# Side-chain replacements in a nanobody against YedF

The target was the sulfurtransferase-like selenium metabolism protein YedF, from Bacillota.

Target sequence: MKNIIVINSDKMGSGDDDLGHKLMGAFLKKLWARRESPELVILYNSGVRLLSKENGYMDVMHGLDEKGVEIIACGTCIDAYDMRASMTTGRISNMEEIVDIMMKAKKVITI

Starting nanobody, numbered sequentially along the chain: EVQLVESGGGLVQPGGSLRLSCAASGFTVEKYTMSWVRQAPGKGLEWIGRINLLDVAMYNPSLKSLVTISRDNSKNTLYLQMNSLRAEDTATYYCARRARGVVAEDGDIGALDYWGQGTTVTVSS

Structure prediction before any mutation:
Amino acid sequence: MKNIIVINSDKMGSGDDDLGHKLMGAFLKKLWARRESPELVILYNSGVRLLSKENGYMDVMHGLDEKGVEIIACGTCIDAYDMRASMTTGRISNMEEIVDIMMKAKKVITI
Amino acid sequence: EVQLVESGGGLVQPGGSLRLSCAASGFTVEKYTMSWVRQAPGKGLEWIGRINLLDVAMYNPSLKSLVTISRDNSKNTLYLQMNSLRAEDTATYYCARRARGVVAEDGDIGALDYWGQGTTVTVSS
Repeated sequence: MKNIIVINSDKMGSGDDDLGHKLMGAFLKKLWARRESPELVILYNSGVRLLSKENGYMDVMHGLDEKGVEIIACGTCIDAYDMRASMTTGRISNMEEIVDIMMKAKKVITI
Repeated sequence: EVQLVESGGGLVQPGGSLRLSCAASGFTVEKYTMSWVRQAPGKGLEWIGRINLLDVAMYNPSLKSLVTISRDNSKNTLYLQMNSLRAEDTATYYCARRARGVVAEDGDIGALDYWGQGTTVTVSS
């Protein structure tokens, strides 16, 4: 089944910032450890910050990429967060593709 | 080992149509963003388009009306359909796979890690 995960922030949930960052790290590590993977992970808004080599998520994001998860990042968001110099993986895309993916997916999980 | 083998090239008259195939082995084409690229004689590489894991295609705007990329995951094969061919479409056509572990963007030929040998299309009377 074609499942995708949308990550629209570098913090999982609204509330305490430190807890939000811890929950995001825990979520990604558990996702990486599963046998079944989503086909894609879509990042936009502050979610693109997960691709920075400086934010502590580099290993898990490369791990997901390596096991076959395609990581797609909103290009406008990459530019707004000045991420081009610090990102090490991911495919920069646009909202046209992101909308098409969301409309074609069997299941969309937003965190 | 990863291999990509293009086929289906040949001589075609102007206005004609042609479907190129790219048979993949050593990996599952369904799990990668795949691209087509061409090179006309004496010219540089020109990105044609790509298809992602959910069969969403994006094309070079100058070629969008002439080409369609598709794949058959049961045959591990990528296709390029070309219509209304012109003499300027004479080129060697390559399929290629998006590299993982690097930053990629549409049109970025440098982010393609495995390429086929190419198949030549000649559009001539």

All structures and binding effects described here came from computation, not measurement.

## 1. L54V and E105D

The predicted verdict on L54V with E105D was a greatly impaired binder. In CDR2, L54 had packed against target K2, L40 and I101, while E105 in CDR3 had formed a salt bridge with target R84. Shorter side chains may have fallen out of reach, but the candidate yielded no reliable pose. The starting design remained the incumbent.

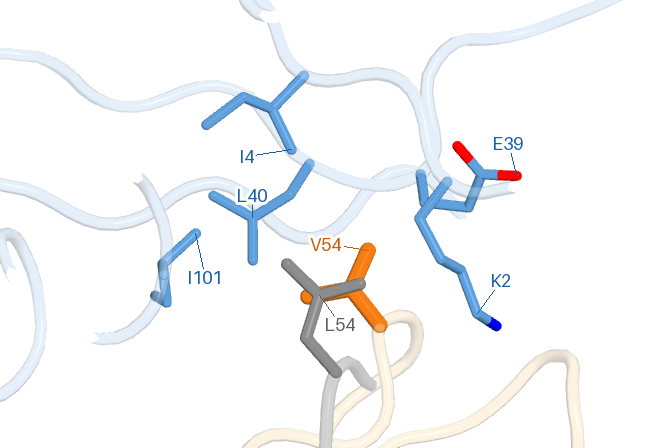
L54V beside target K2, L40 and I101, with the old side chain gray, the new one orange and target residues blue. Here and below, any dashes link polar atoms that lie close in one sampled model; the description keeps to bonds found in a majority of the models.

## 2. R50Q and N52A

For the R50Q and N52A variant, predicted binding strength grew. These CDR2 replacements gave up a salt bridge and a hydrogen bond to target E97, but removed a positive charge near target R91. Binder L53 gained packing on target E39 and L40, and binder L54 on target A105, which may have outweighed the losses. Both replacements were carried forward.

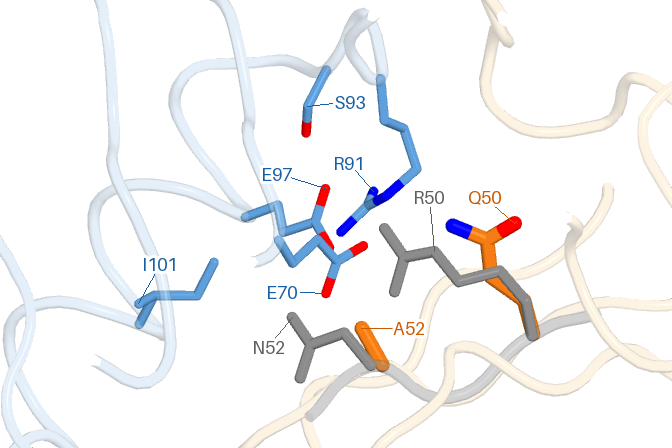
R50Q and N52A near target E70, R91 and E97.

## 3. A52N

With A52N in place, the target was predicted to be engaged about as well as by the incumbent. Asparagine recovered its hydrogen bond to target E97. Elsewhere, gains and losses appeared to cancel: target K2, for example, exchanged a salt bridge with binder E30 for one with binder D55. Alanine stayed.

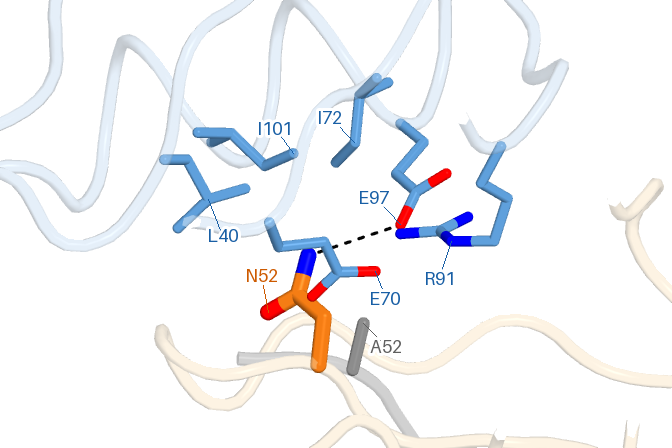
A52N near target E70, R91 and E97.

## 4. Q50Y, M58Y and A104I

The affinity of the Q50Y, M58Y and A104I variant was estimated to be far below the incumbent's. Binder Q50 had grazed target R91 and E97, binder M58 had rested on E97, and A104 in CDR3 had made backbone hydrogen bonds with target G90 and I92. Added bulk may have disrupted this fit, though no dependable pose emerged to show how.

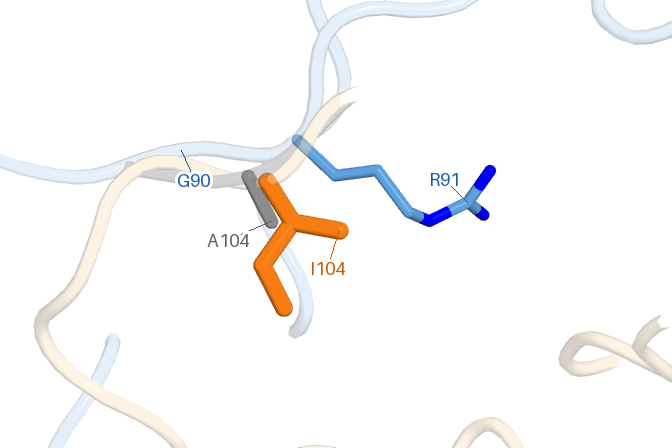
A104I beside target G90 and R91.

## 5. V102D

The computed verdict on V102D was a severely impaired binder. This CDR3 valine had only brushed target T88, T89 and G90, so its contacts did not explain the size of the loss. The candidate could not be placed confidently; a charge beside the target's backbone may have been costly.

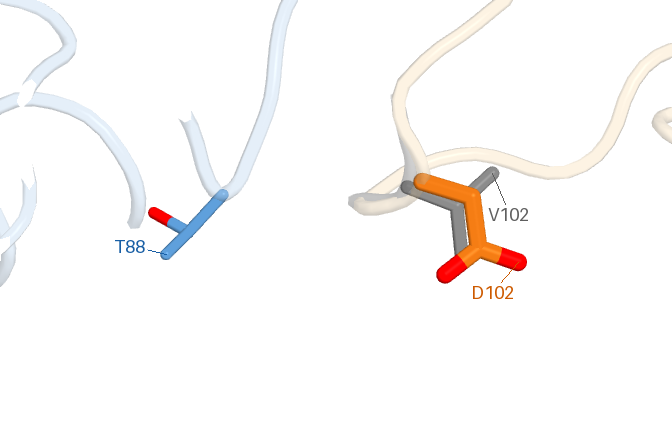
V102D beside target T88.

## 6. R98K

For the R98K variant, predicted binding strength persisted. Lysine packed against target R91, as the CDR3 arginine had, without the close approach of like charges. Either long side chain apparently served, and the incumbent kept R98.

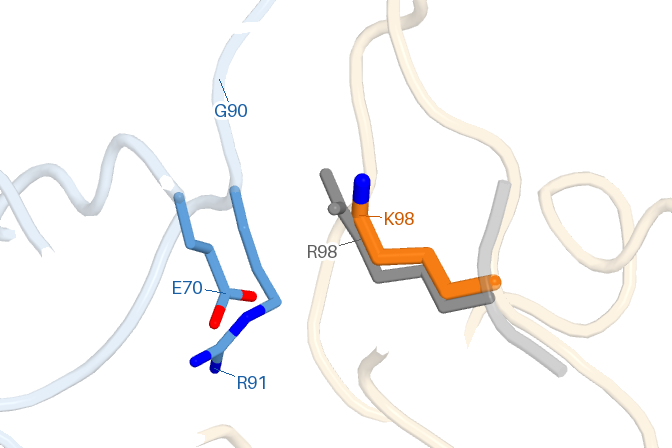
R98K near target E70, G90 and R91.

## 7. A52R and R98T

With A52R and R98T in place, modelled engagement of the target was worse than the incumbent's. Binder R52 replaced alanine's slight contacts with salt bridges to target E70 and E97, and binder T98 still touched target R91. Binder M58, however, lost its packing on E97. Burying a large arginine may have cost more than the bridges repaid, but neither replacement was tested alone.

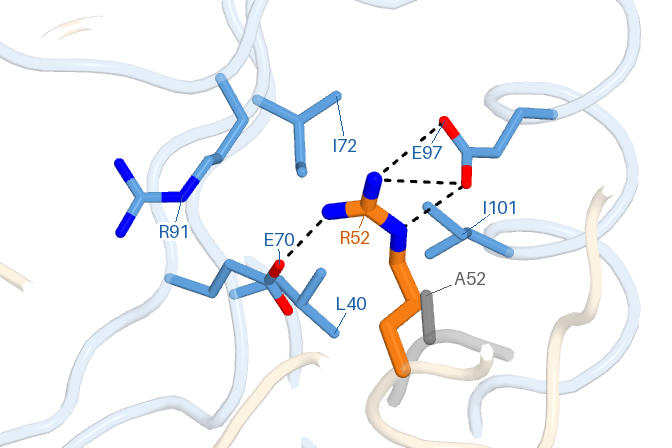
A52R among target E70, I72, R91 and E97.

## 8. Q50R

The Q50R variant's affinity was estimated to be higher than the incumbent's. Where glutamine had made little contact, arginine restored the salt bridge to target E97, apparently outweighing repulsion from target R91. Binder A104 also gained packing on R91. This candidate, differing from the start only by N52A, became the incumbent.

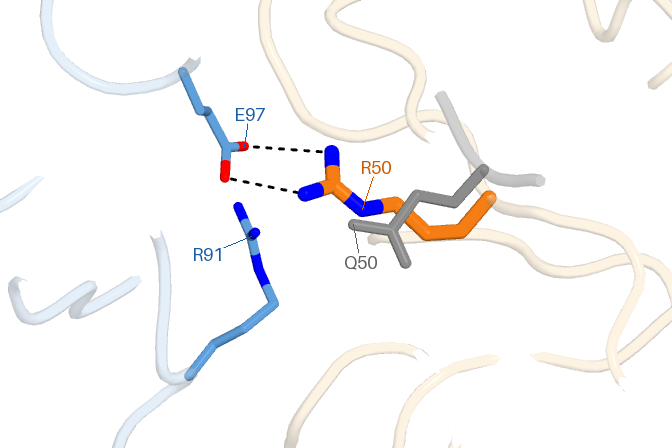
Q50R beside target R91 and E97.

## 9. M58Q, R100Y and V103T

M58Q, R100Y and V103T together gave a binder predicted to be greatly impaired. Binder M58 had lain against target E96 and E97, binder R100 had paired with target D65, and binder V103 had nestled against target M87, T88, T89 and I92. Losing a charge and making two hydrophobic positions polar could each have hurt; no trustworthy pose was available to distinguish them.

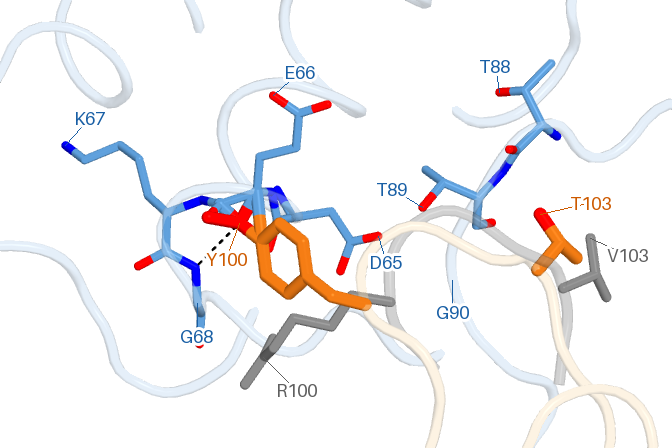
R100Y and V103T near target D65, G68, T88 and T89.

## 10. R50Y, L53V and R98Q

For the R50Y, L53V and R98Q variant, computed binding strength shrank. Tyrosine exchanged the salt bridge for hydrogen bonds and packing with target R91 and E97. Valine no longer reached target E70, while glutamine lost the hydrogen bond to target G90 and most contact with R91. Any of these changes could have contributed.

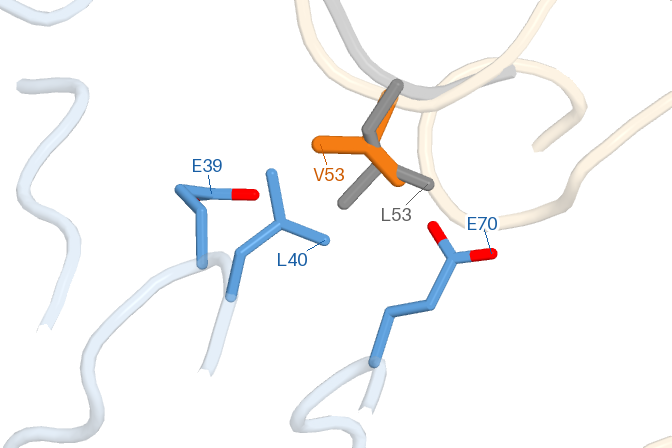
L53V beside target E39, L40 and E70.

## 11. L53M and R100N

With L53M and R100N in place, the target was predicted to be engaged less well than by the incumbent. Methionine preserved leucine's packing on target E39, L40 and E70. Asparagine lost arginine's salt bridge to target D65 and packing on target G68, making R100N the likelier, though unproven, cause.

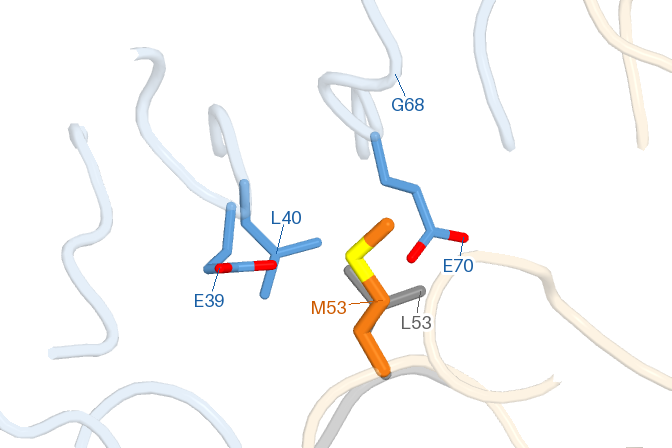
L53M beside target E39, L40 and E70.

## 12. A52N and E105S

The affinity of the A52N and E105S variant was estimated to be far lower than the incumbent's. Asparagine regained its hydrogen bond to target E97, but serine forfeited the salt bridge to target R84, and binder V103 lost contact with target I92. This suggested a loosened CDR3, although undoing N52A may also have contributed.

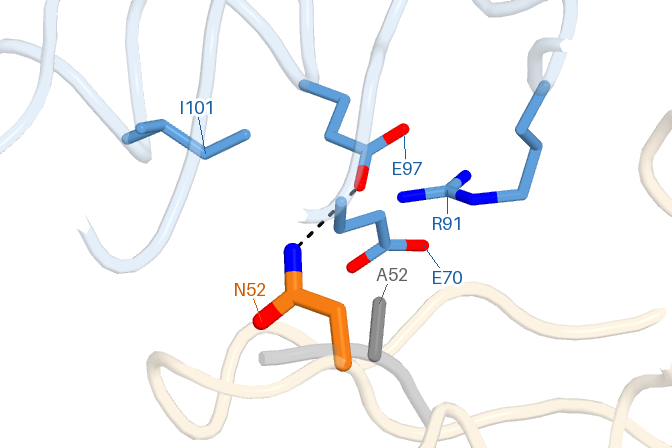
A52N near target R91, E97 and I101.

## 13. L53I

The predicted verdict on L53I was an equivalent binder. Isoleucine kept contact with target E39 and L40 but not E70, while binder L54 gained packing on target A105, perhaps in compensation. Leucine was retained.

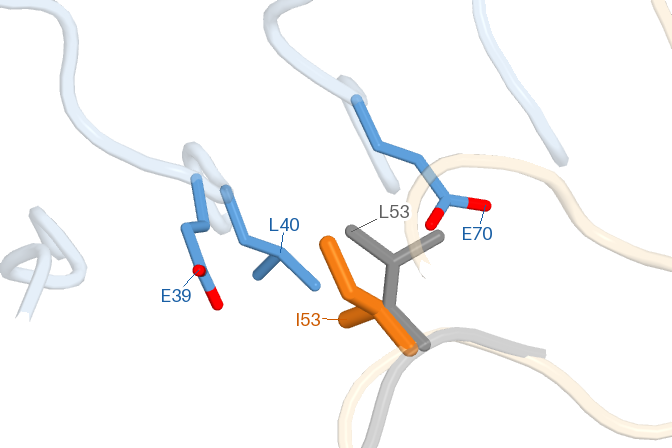
L53I beside target E39, L40 and E70.

## 14. L54V and E105L

For the L54V and E105L variant, predicted binding strength shrank sharply, and no convincing pose was found. Binder L54 had fitted against target K2, L40, I101 and K104, a site valine might fill poorly. Leucine at binder position 105 could not supply glutamate's salt bridge to target R84. The two effects again remained inseparable.

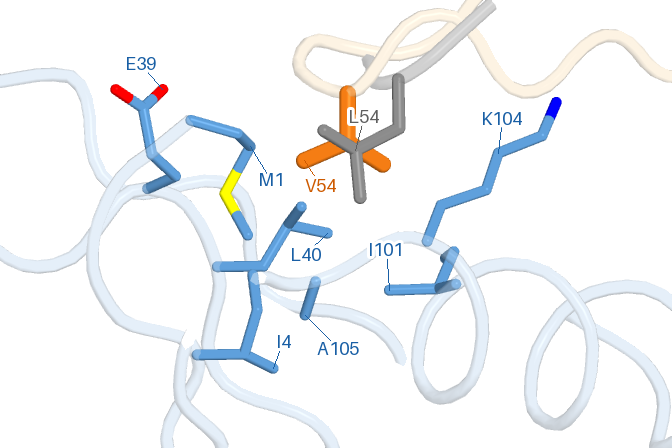
L54V among target L40, I101, K104 and A105.

## 15. L54D

With L54D in place, modelled engagement was far worse than the incumbent's. Aspartate still touched target L40 and I101 and even formed a salt bridge with target R91, but lay close to acidic target E70 and E97. Repulsion and the cost of burying a charge probably overwhelmed the new pairing.

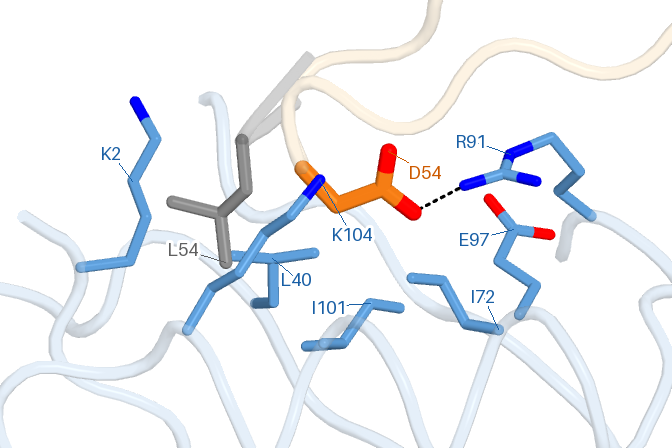
L54D among target L40, R91, E97 and I101.

## 16. L54N and V56P

The affinity of the L54N and V56P variant was estimated to be far below the incumbent's, with no reliable pose. Asparagine put a polar group where leucine had met target L40 and I101. Proline replaced a valine resting on target E97 and D100, and may have distorted CDR2.

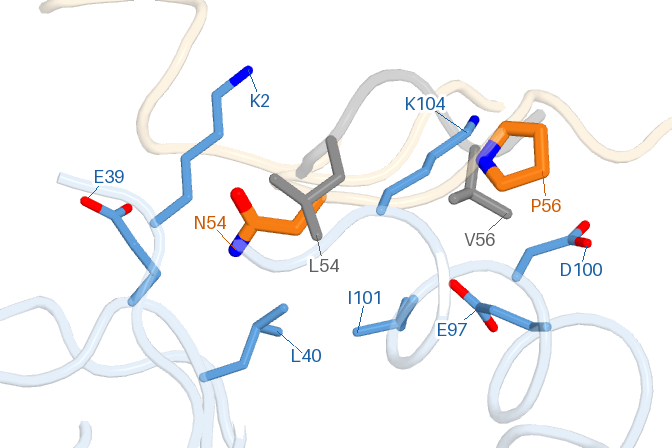
L54N and V56P laid onto the earlier design's pose, near target L40, E97, D100 and I101.

## 17. V103G

The computed verdict on V103G was a greatly impaired binder, whose placement was uncertain. Glycine removed the side chain that had packed against target M87, T88, T89 and I92. Lost packing and a more flexible CDR3 were both plausible causes.

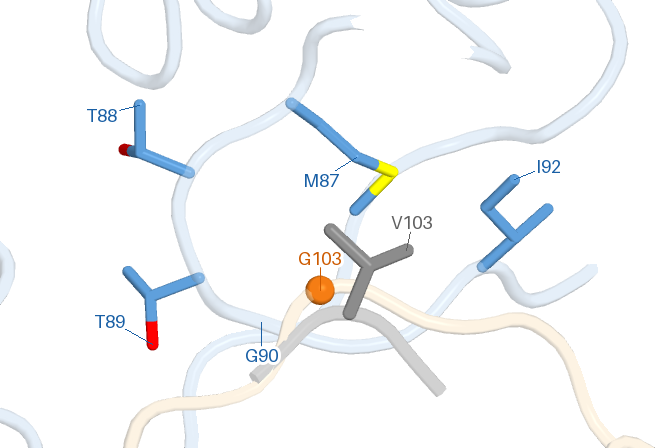
V103G beside target M87, T88, T89 and I92.

## 18. V29I, T33E and A52N

For the V29I, T33E and A52N variant, predicted binding strength grew greatly, and all three replacements were kept. In CDR1, position 33 traded a hydrogen bond to target E70 for a salt bridge with target R91, despite E70's nearby negative charge. Binder position 29 made no steady contact before or after. Binder N52 again hydrogen-bonded to target E97, and the backbone of binder L53 gained hydrogen bonds to target K2 and E70. The new salt bridge was a plausible explanation, but T33E was never tested alone.

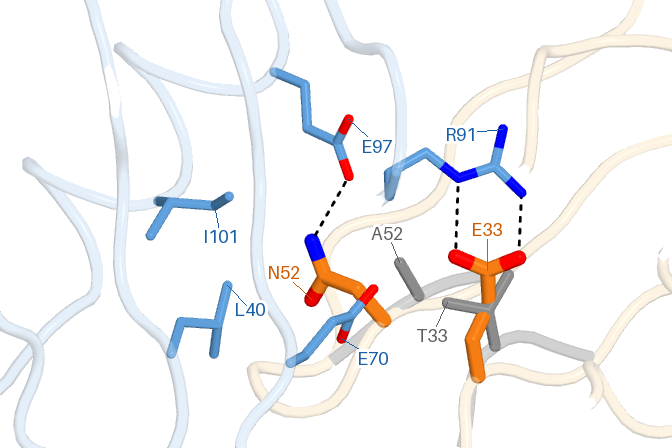
T33E and A52N near target E70, R91 and E97.

## What the predictions favored

Candidate 18 was the best design overall: EVQLVESGGGLVQPGGSLRLSCAASGFTIEKYEMSWVRQAPGKGLEWIGRINLLDVAMYNPSLKSLVTISRDNSKNTLYLQMNSLRAEDTATYYCARRARGVVAEDGDIGALDYWGQGTTVTVSS

It was predicted to bind far better than the start, yet differed only by V29I and T33E, because R50 and N52 had both returned.

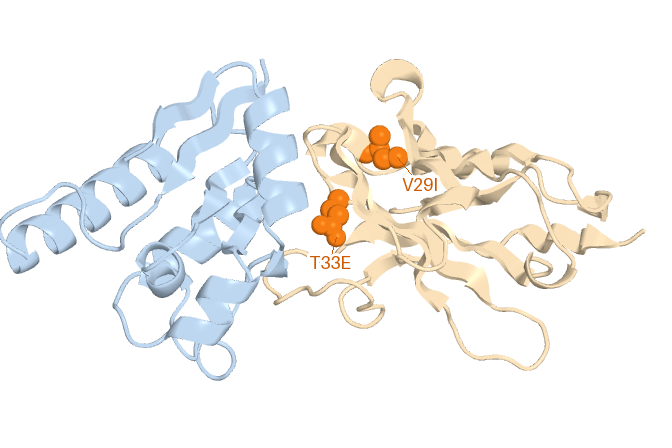
The final complex, with the target pale blue, the binder pale orange and side chains that differ from the start as orange spheres.

The predictions favored complementary charges around target R91 and E97, supplied by binder E33 (introduced alongside I29) and R50, respectively. Binder position 52 accepted alanine or asparagine, depending on context, and position 98 accepted arginine or lysine. In CDR2, they favored leucine or isoleucine at 53 and leucine at 54, against the hydrophobic patch around target L40.

In CDR3, the preferred arrangement kept valines at 102 and 103 along the target loop around T89, and a small A104 pairing its backbone with target G90 and I92. Binder R100 and E105 flanked this segment, facing target D65 and R84.

Candidates were predicted to fare worse when they shortened or charged binder L54, put a charge at 102, stripped the side chain from 103, or replaced R100 or E105, although several of these replacements were seen only in combination. New salt bridges did not guarantee a predicted gain, particularly when one came at the expense of a hydrophobic side chain.